Binding a DUF4326 domain-containing protein with a minibinder

The binder covers a mostly helical surface of the DUF4326 domain-containing protein from Puniceibacterium confluentis, where nonpolar side chains lie among polar and charged ones.

Target sequence: MTAPSHIQLSRAKGWRKPPEARVVARNTIFGNPWAVGADGTYCWPRGTRAGWKSSHRIPADRLTAEQAVGAFAIWIHGYSVPLWFRPDNLTPTGRRQWRDDMQARRAAIWQALILGELRALDLCCWCATDATCHADVLLALAADTRADLSRWMDLVVGEFD

Starting binder, 94 residues: MSEKEVLRRVLNELTFVARDFKDGEFDDAVERLKRAFSIASKAGSEFGKGVIKEFVARMVRKSSPEQSEAFKERLRAAAKTNEGLKELLDYLES

Backbone model:
């Protein structure tokens, strides 16, 4: 038996996802909220202009891939995310919405982990298999079955930040 | 209902309990706890009840005395007419 691994998604003709693999790309709950060129998070304040200042464009070179995966790792483990990984173009309402959305997203990922939804599965993302990818962070978390429920409780109750 | 599904539904409610508690919305938090206990009780899940009890104990332990007492006041009032909340209250006070 081989250990679960990161698999690259492909659009090549005839390519199919292995049946015992799970997609963790950005269109899933498992996607990395931080992306190259993003000003903060995949999960922006939901649909309200009151959440944004009049200007919300940031420079495209804001995050490298290594920074985006590093931010994911800090965040998913419950450590304080450095200020430069937090959006700075939000109103007070937008900042509250962002924090609520990020907390809910992290709790949902941990819920999936404790329910075994990623256990012993290869994880698929668009990243090259030799590239820094949040799928490798998820693989490590899915392999650690001890104290998953206890960790979830701590994250939700607010021992993170 | 399987133990896995009971756990999923209980954890969903507890996420919102924590949010309501942090926001000082203690009546809302108590109402969600009623739902969480009902889910576990209807399924006969002692594990599910234990998860709720441990979660609330952690939440209270990490909160300020002011928040804890305000929450417990609402919990005591609701426990007069809800057996699940009475069971929870007994656990917190044991």
């Amino acid at each position: 038996m081989t250990a679960p691994s990161h698999i690259q998604l492909s659009r090549a003709k005839g390519w199919r996802k292995p049946p015992e693999a799970r997609v963790v790309a950005r269109n899933t709950i498992f996607g990395n909220p931080w992306a190259v060129g993003a000003d903060g998070t995949y999960c922006w304040p939901r649909g309200t202009r009151a959440g944004w200042k009049s200007s919300h464009r940031i420079p495209a070179d804001r995050l490298t891939a290594e920074q985006a995966v590093g931010a994911f790792a800090i965040w998913i483990h419950g450590y304080s995310v450095p200020l430069w990984f937090r959006p700075d173009n939000l109103t007070p309402t937008g900042r509250r919405q962002w924090r609520d959305d990020m907390q809910a997203r992290r709790a949902a990922i941990w819920q999936a982990l404790i329910l075994g939804e990623l256990r012993a599965l290869d994880l698929c993302c668009w990243c090259a298999t030799d590239a820094t990818c949040h799928a490798d962070v998820l693989l490590a978390l899915a392999a650690d079955t001890r104290a998953d429920l206890s960790r979830w409780m701590d994250l939700v109750v607010g021992e993170f930040d | 209902m399987s133990e896995k599904e009971v756990l999923r539904r209980v954890l969903n409610e507890l996420t919102f309990v924590a949010r309501d508690f942090k926001d000082g919305e203690f009546d809302d938090a108590v109402e969600r706890l009623k739902r969480a206990f009902s889910i576990a009780s209807k399924a006969g899940s002692e594990f599910g009840k234990g998860v709720i009890k441990e979660f609330v104990a952690r939440m209270v332990r990490k909160s300020s005395p002011e928040q804890s007492e305000a929450f417990k006041e609402r919990l005591r009032a609701a426990a007069k007419t809800n057996e699940g909340l009475k069971e929870l209250l007994d656990y917190l006070e044991s």

At the start, binder helix 1 runs from target Leu115 and Gln111 to Val156 and Val157, while helix 3 covers the target from Ser150 to Glu159. Every change is in the binder, and every residue numbered above 94 is the target's. All structures and outcomes here are computed, not measured. Each step modifies the incumbent, the best design so far.

Step 1 is L11Q+T15V+F55I. Binder Leu11 nestles among target Gln111, Ile114, Leu149 and Trp152, Thr15 grazes the surface, and Phe55 rests on Trp152, Met153, Val156 and Val157. Is binding weaker or stronger?

Prediction: Much weaker, and the start is kept. The binder cannot be placed reliably. Putting a polar amide and a smaller side chain into largely nonpolar sites probably undermines the packing.

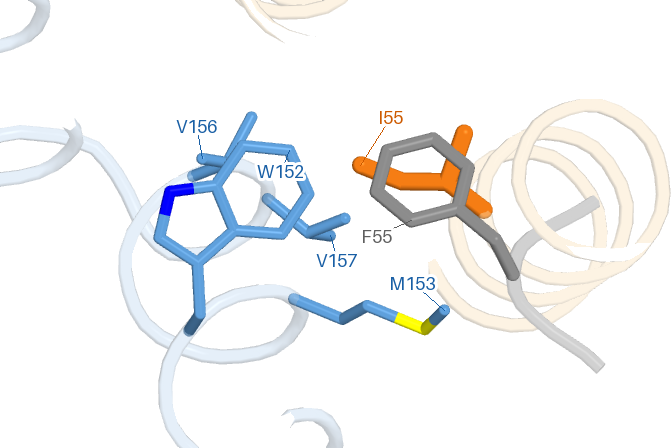
F55I beside target Trp152, Met153, Val156 and Val157, with the old side chain gray, the new one orange and target residues blue. These views use one predicted model apiece and draw its polar contacts as dashes; the text goes by what most predictions agree on, which may be fewer bonds.

Step 2 is R58Y+M59T. Binder Arg58 hydrogen-bonds to Ser150, lies against Met153 and forms a salt bridge with Asp154, while Met59 brushes Val157. Is there any binding benefit?

Prediction: None, the pair is a liability. Tyr58 touches Met153 and Val157 and hydrogen-bonds to Asp154, and Thr59 stays marginal. Losing the charge pair and the Ser150 bonds is the likely cost.

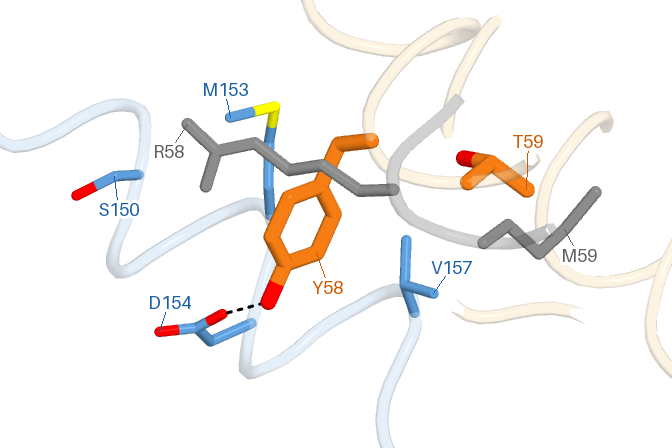
R58Y+M59T with target Ser150, Met153, Asp154 and Val157.

Step 3 is K22G+K62H. Both binder lysines touch Val157. Lys22 also bonds to the backbone of Val156 and Val157, and Lys62 pairs with Glu159. Is this an improvement on the incumbent?

Prediction: No, a setback. His62 keeps Val157 without the salt bridge, and Gly22 makes no lasting contact. Glycine may both remove an anchor and loosen helix 1.

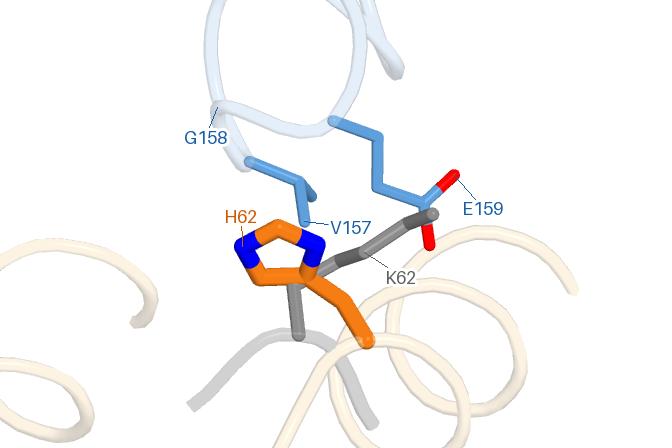
K62H with target Val157, Gly158 and Glu159.

Step 4 is L7K+D23Q+F55Y. Binder Leu7 leans on Leu115, Asp23 just reaches Arg96, and Phe55 covers the patch around Trp152. Do the changes strengthen binding?

Prediction: No, it gets far weaker. No dependable bound arrangement emerges. Burying a tyrosine hydroxyl among nonpolar groups could be costly, though that change is not isolated.

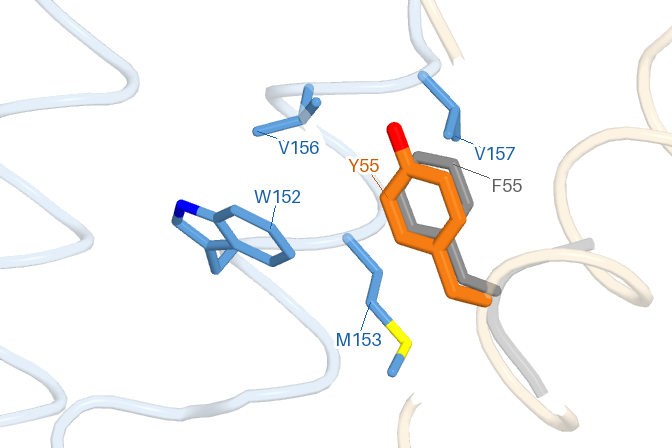
F55Y with target Trp152, Met153, Val156 and Val157.

Step 5 is L11G+F47L. Binder Leu11 fills the site by Ile114, Leu149 and Trp152, and Phe47 skims Leu149. How does the variant compare with the incumbent?

Prediction: It binds far worse, with no settled position on the target. Glycine would leave the leucine's site empty and favors a helix less.

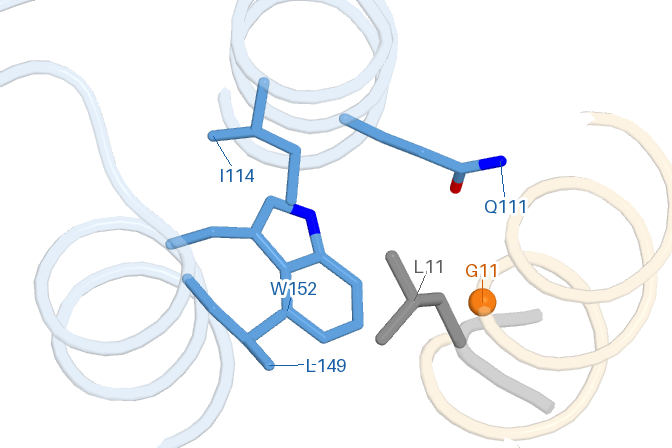
L11G with target Gln111, Ile114, Leu149 and Trp152.

Step 6 is L14A+R19K+K62D. Binder Leu14 grazes Trp152 and Val156, Arg19 grazes Asp100, and Lys62 pairs with Glu159. Weaker or stronger?

Prediction: Neither, so the incumbent stays. Ala14 sits against Trp152, Lys19 has no stable partner, and Asp62 only brushes Val157. Since even charge reversal is tolerated, the Glu159 salt bridge looks dispensable.

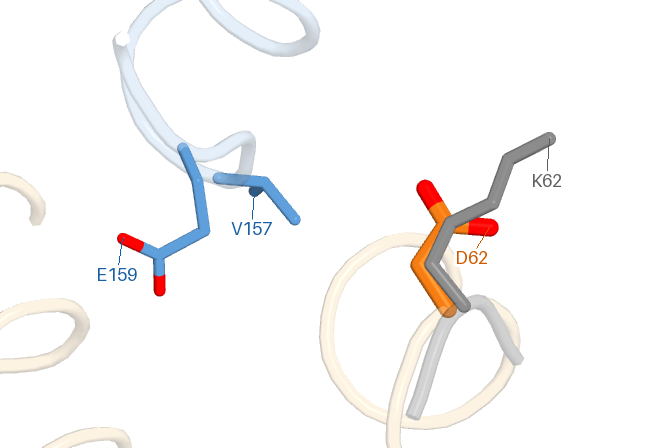
K62D with target Val157 and Glu159.

Step 7 is V51W+F55Y. On binder helix 3, Val51 lightly meets Leu149 and Met153, a turn from where Phe55 covers Trp152 and its neighbors. Does binding benefit?

Prediction: No, it suffers badly, and the binder's placement becomes uncertain. Tryptophan may crowd the interface, and the tyrosine hydroxyl is again a suspect.

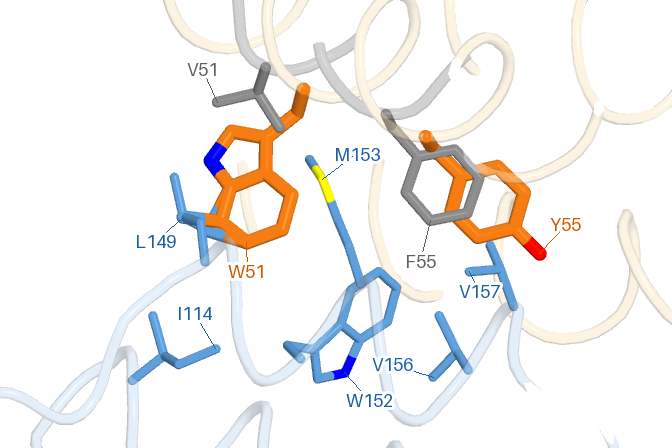
V51W+F55Y with target Ile114, Leu149, Trp152, Met153, Val156 and Val157.

Step 8 is A18I+K22I. Binder Ala18 sits against Val156, and Lys22 bonds to the target backbone there. Does the variant improve on the incumbent?

Prediction: No, it falls behind, and its contacts cannot be assigned with confidence. Isoleucine may be too bulky at position 18, and its side chain cannot hydrogen-bond at 22.

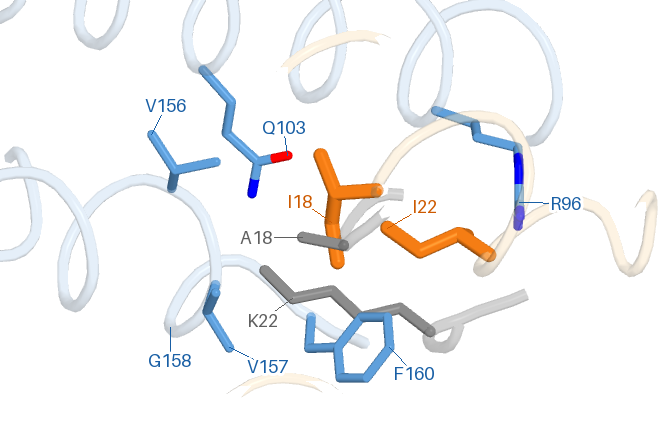
A18I+K22I with target Arg96, Gln103, Val156, Val157, Gly158 and Phe160.

Step 9 is R8L+L11Y+R58I. Binder Arg8 lies on Leu115, Leu11 occupies the site by Trp152, and Arg58 holds Ser150, Met153 and Asp154. Is binding strengthened?

Prediction: No, it is greatly weakened. No trustworthy complex results. Tyrosine may not fit the leucine's site, and isoleucine cannot reproduce the polar bonds of Arg58.

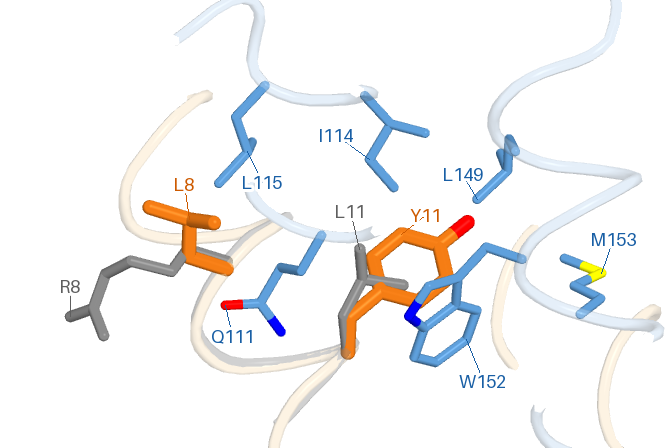
R8L+L11Y, laid onto the earlier design's pose, with target Gln111, Ile114, Leu115, Leu149, Trp152 and Met153.

Step 10 is K34D+V60L+K62Q. Binder Lys34, on helix 2, and Val60, on helix 3, have no regular target partners, while Lys62 meets Val157 and Glu159. How does binding compare?

Prediction: It is better, and this becomes the incumbent. Gln62 keeps only Val157, Asp34 and Leu60 stay off the interface, and binder Lys22 adds a bond to the Gly158 backbone. That bond also appears in steps 2 and 6 without a gain, so the contacts do not explain this result.

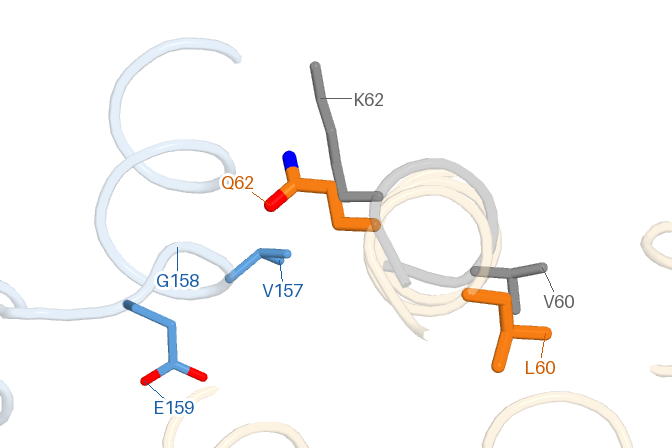
V60L+K62Q with target Val157, Gly158 and Glu159.

Step 11 is L14S+T15M+K22T. Binder Leu14 now rests on Trp152, Thr15 skims Ala107, Trp152 and Val156, and Lys22 bonds to the backbone from Val156 to Gly158. Is the result weaker or stronger?

Prediction: Far weaker, with no convincing placement. Serine gives up nonpolar surface, methionine may crowd its neighbors, and threonine probably lacks the lysine's reach. Any of these could be responsible.

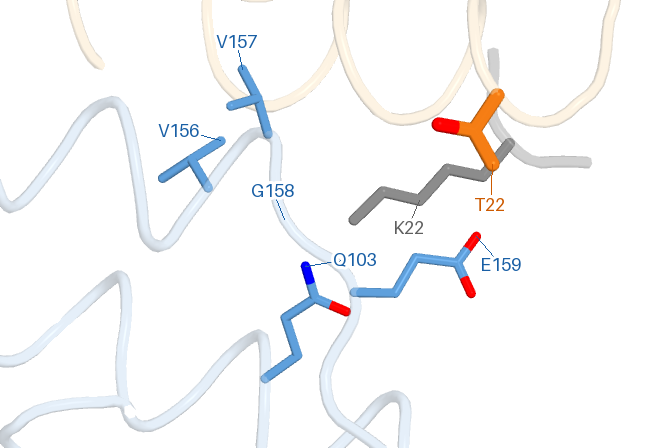
K22T with target Gln103, Val156, Val157, Gly158 and Glu159.

Step 12 is N12T+D23N. Binder Asn12 hydrogen-bonds to Gln111, and Asp23 has no persistent contact. Is anything gained?

Prediction: Yes, binding benefits, and both changes carry forward. Thr12 keeps the Gln111 bond, while Asn23 touches Arg96 and bonds to Asp100. The binder's Arg8 backbone also bonds to Gln111, and Thr15 settles on Ala104 and Ala107. Removing a negative charge near Asp100 may help helix 1 sit closer, though threonine may contribute too.

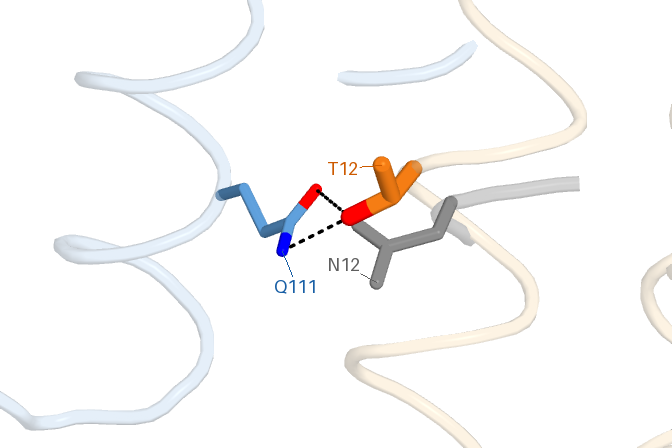
N12T with target Gln111.

Step 13 is N23E+F47L+V51A. Binder Asn23 engages Arg96 and Asp100, while Val51 presses on Leu149 and Phe47 grazes it. Is this an improvement?

Prediction: No, a large setback. Glu23 and Leu47 hold no contacts, and Ala51 scarcely reaches Leu149 and Met153. Binder Thr15 also loses Ala107, and Arg58 loses its bond to the Ser150 backbone. Repulsion from Asp100 and thinner cover over Leu149 are plausible causes.

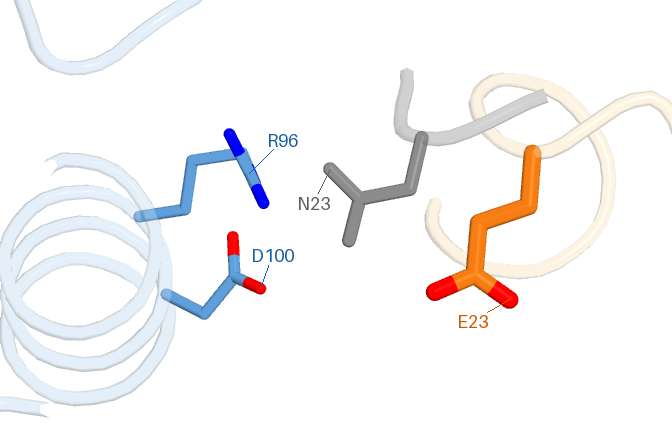
N23E with target Arg96 and Asp100.

Step 14 is L7K+F16A+Q62M. Binder Leu7 touches Leu115, Phe16 has no steady partner, and Gln62 touches Val157. Do these changes strengthen binding?

Prediction: No, it stays about the same, and they are not kept. Lys7 still lies on Leu115, presumably through its hydrocarbon stem, Ala16 stays clear, and Met62 brushes Val157. Packing gains and losses elsewhere seem to cancel. Tolerance of L7K here adds to the suspicion of F55Y in step 4.

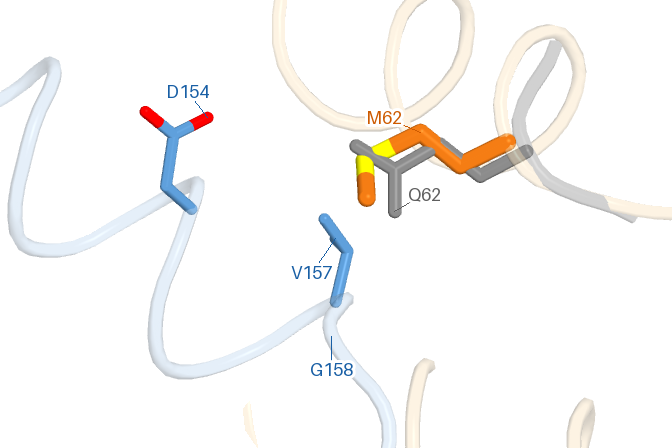
Q62M with target Asp154, Val157 and Gly158.

Step 15 is L11M+K22F. Binder Leu11 contacts Gln111, Leu149 and Trp152, while Lys22 lies on Val157 and bonds to the neighboring backbone. How does the variant compare with the incumbent?

Prediction: It binds comparably, and the incumbent stays. Met11 keeps the leucine's partners and adds Ile114, and Phe22 keeps Val157, though binder Thr15 and Val51 lose some packing. Flexible, nonpolar methionine apparently fits, and a large ring at position 22 may make up for the lost hydrogen bonds.

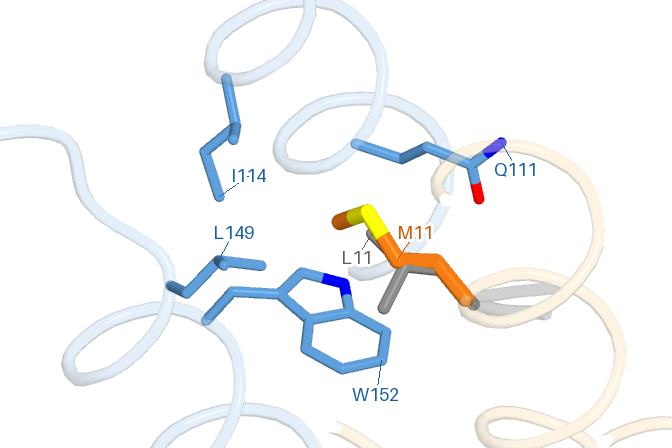
L11M with target Gln111, Ile114, Leu149 and Trp152.

Step 16 is R8I+T12N. Binder Arg8 lies on Leu115 and forms a salt bridge with Glu117, and both its backbone and Thr12 bond to Gln111. Weaker or stronger?

Prediction: Much weaker. Ile8 retains only Leu115, and Asn12 hardly reaches Gln111. Binder Lys4 loses its bond to the Leu115 backbone, and Thr15 loses Ala107. Since earlier incumbents carry Asn12, losing the arginine is a likely contributor, although the reversion may add to the harm.

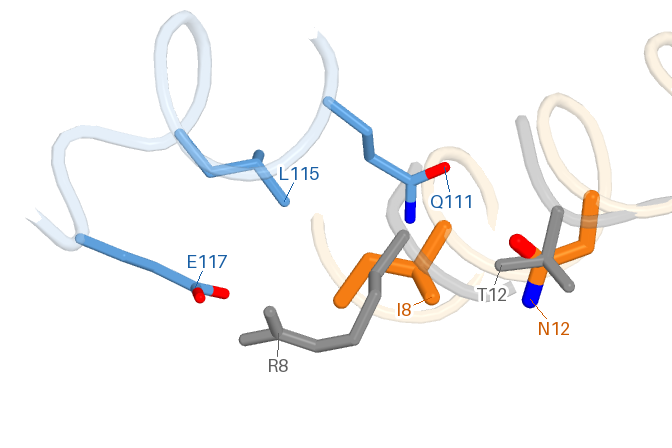
R8I+T12N with target Gln111, Leu115 and Glu117.

Step 17 is R19I+V51T. Binder Arg19 rests against Asp100, and Val51 against Leu149. Is there a binding benefit?

Prediction: Yes, and the variant becomes the incumbent. Ile19 spans Asp100 and Ala104, and Thr51 keeps Leu149. Binder Phe16 now meets Ala104, and Phe47 closes on Leu149. Isoleucine probably suits the small nonpolar surface at Ala104, while threonine preserves valine's shape.

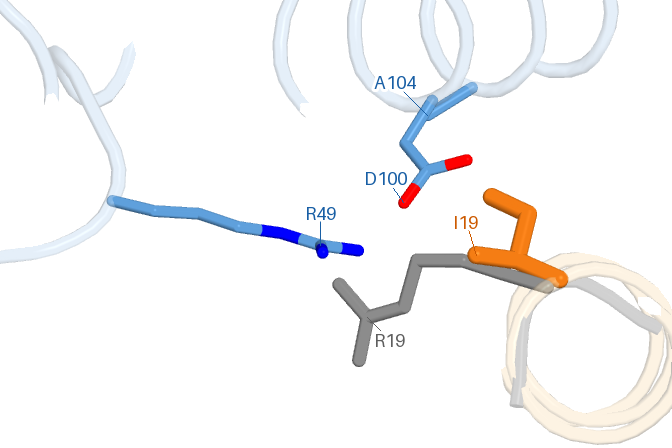
R19I with target Arg49, Asp100 and Ala104.

Step 18 is T51V+E54M+M59L. Binder Thr51, Glu54 and Met59 lie against Leu149, Met153 and Val157, respectively. Does this improve on the incumbent?

Prediction: No, it is roughly equal and is not adopted. Each replacement keeps its partner, though binder Phe47 and Arg58 lose some packing. Restoring valine without evident harm suggests that R19I matters more in step 17, but the accompanying changes leave this unproven.

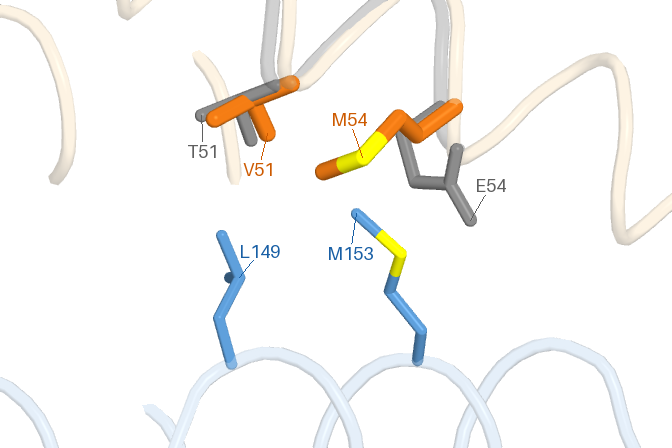
T51V+E54M with target Leu149 and Met153.

The best design comes from step 17 and carries N12T+R19I+D23N+K34D+V51T+V60L+K62Q. It is predicted to bind far better than the start, with a confidently modelled interface.

Final binder: MSEKEVLRRVLTELTFVAIDFKNGEFDDAVERLDRAFSIASKAGSEFGKGTIKEFVARMLRQSSPEQSEAFKERLRAAAKTNEGLKELLDYLES

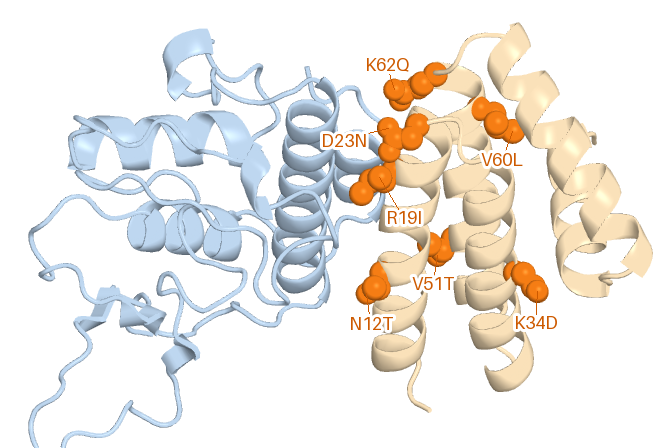
The whole final complex, with the target pale blue, the binder pale orange and side chains that differ from the start as orange spheres.

The predictions favor a nonpolar center around target Leu149, Trp152, Met153 and Val156, supplied by leucine or methionine at binder position 11, phenylalanine at 55 and 47, and valine or threonine at 51. Around it they favor binder Arg8 facing Glu117, Arg58 facing Ser150 and Asp154, and a long or large side chain at 22, lysine or phenylalanine, against Val157. Helix 1 does best with Thr12 at Gln111, Ile19 at Ala104 and neutral Asn23 at Asp100, while positions 7 and 62 are more forgiving.

Because the changes come in groups, the warnings are inferences. The predictions argue against glycine, glutamine or tyrosine at binder position 11, isoleucine or tyrosine at 55, a very small or very large residue at 51, glycine or beta-branched residues at 22, negative charge at 23, and trading Arg8 or Arg58 for an uncharged, largely nonpolar side chain.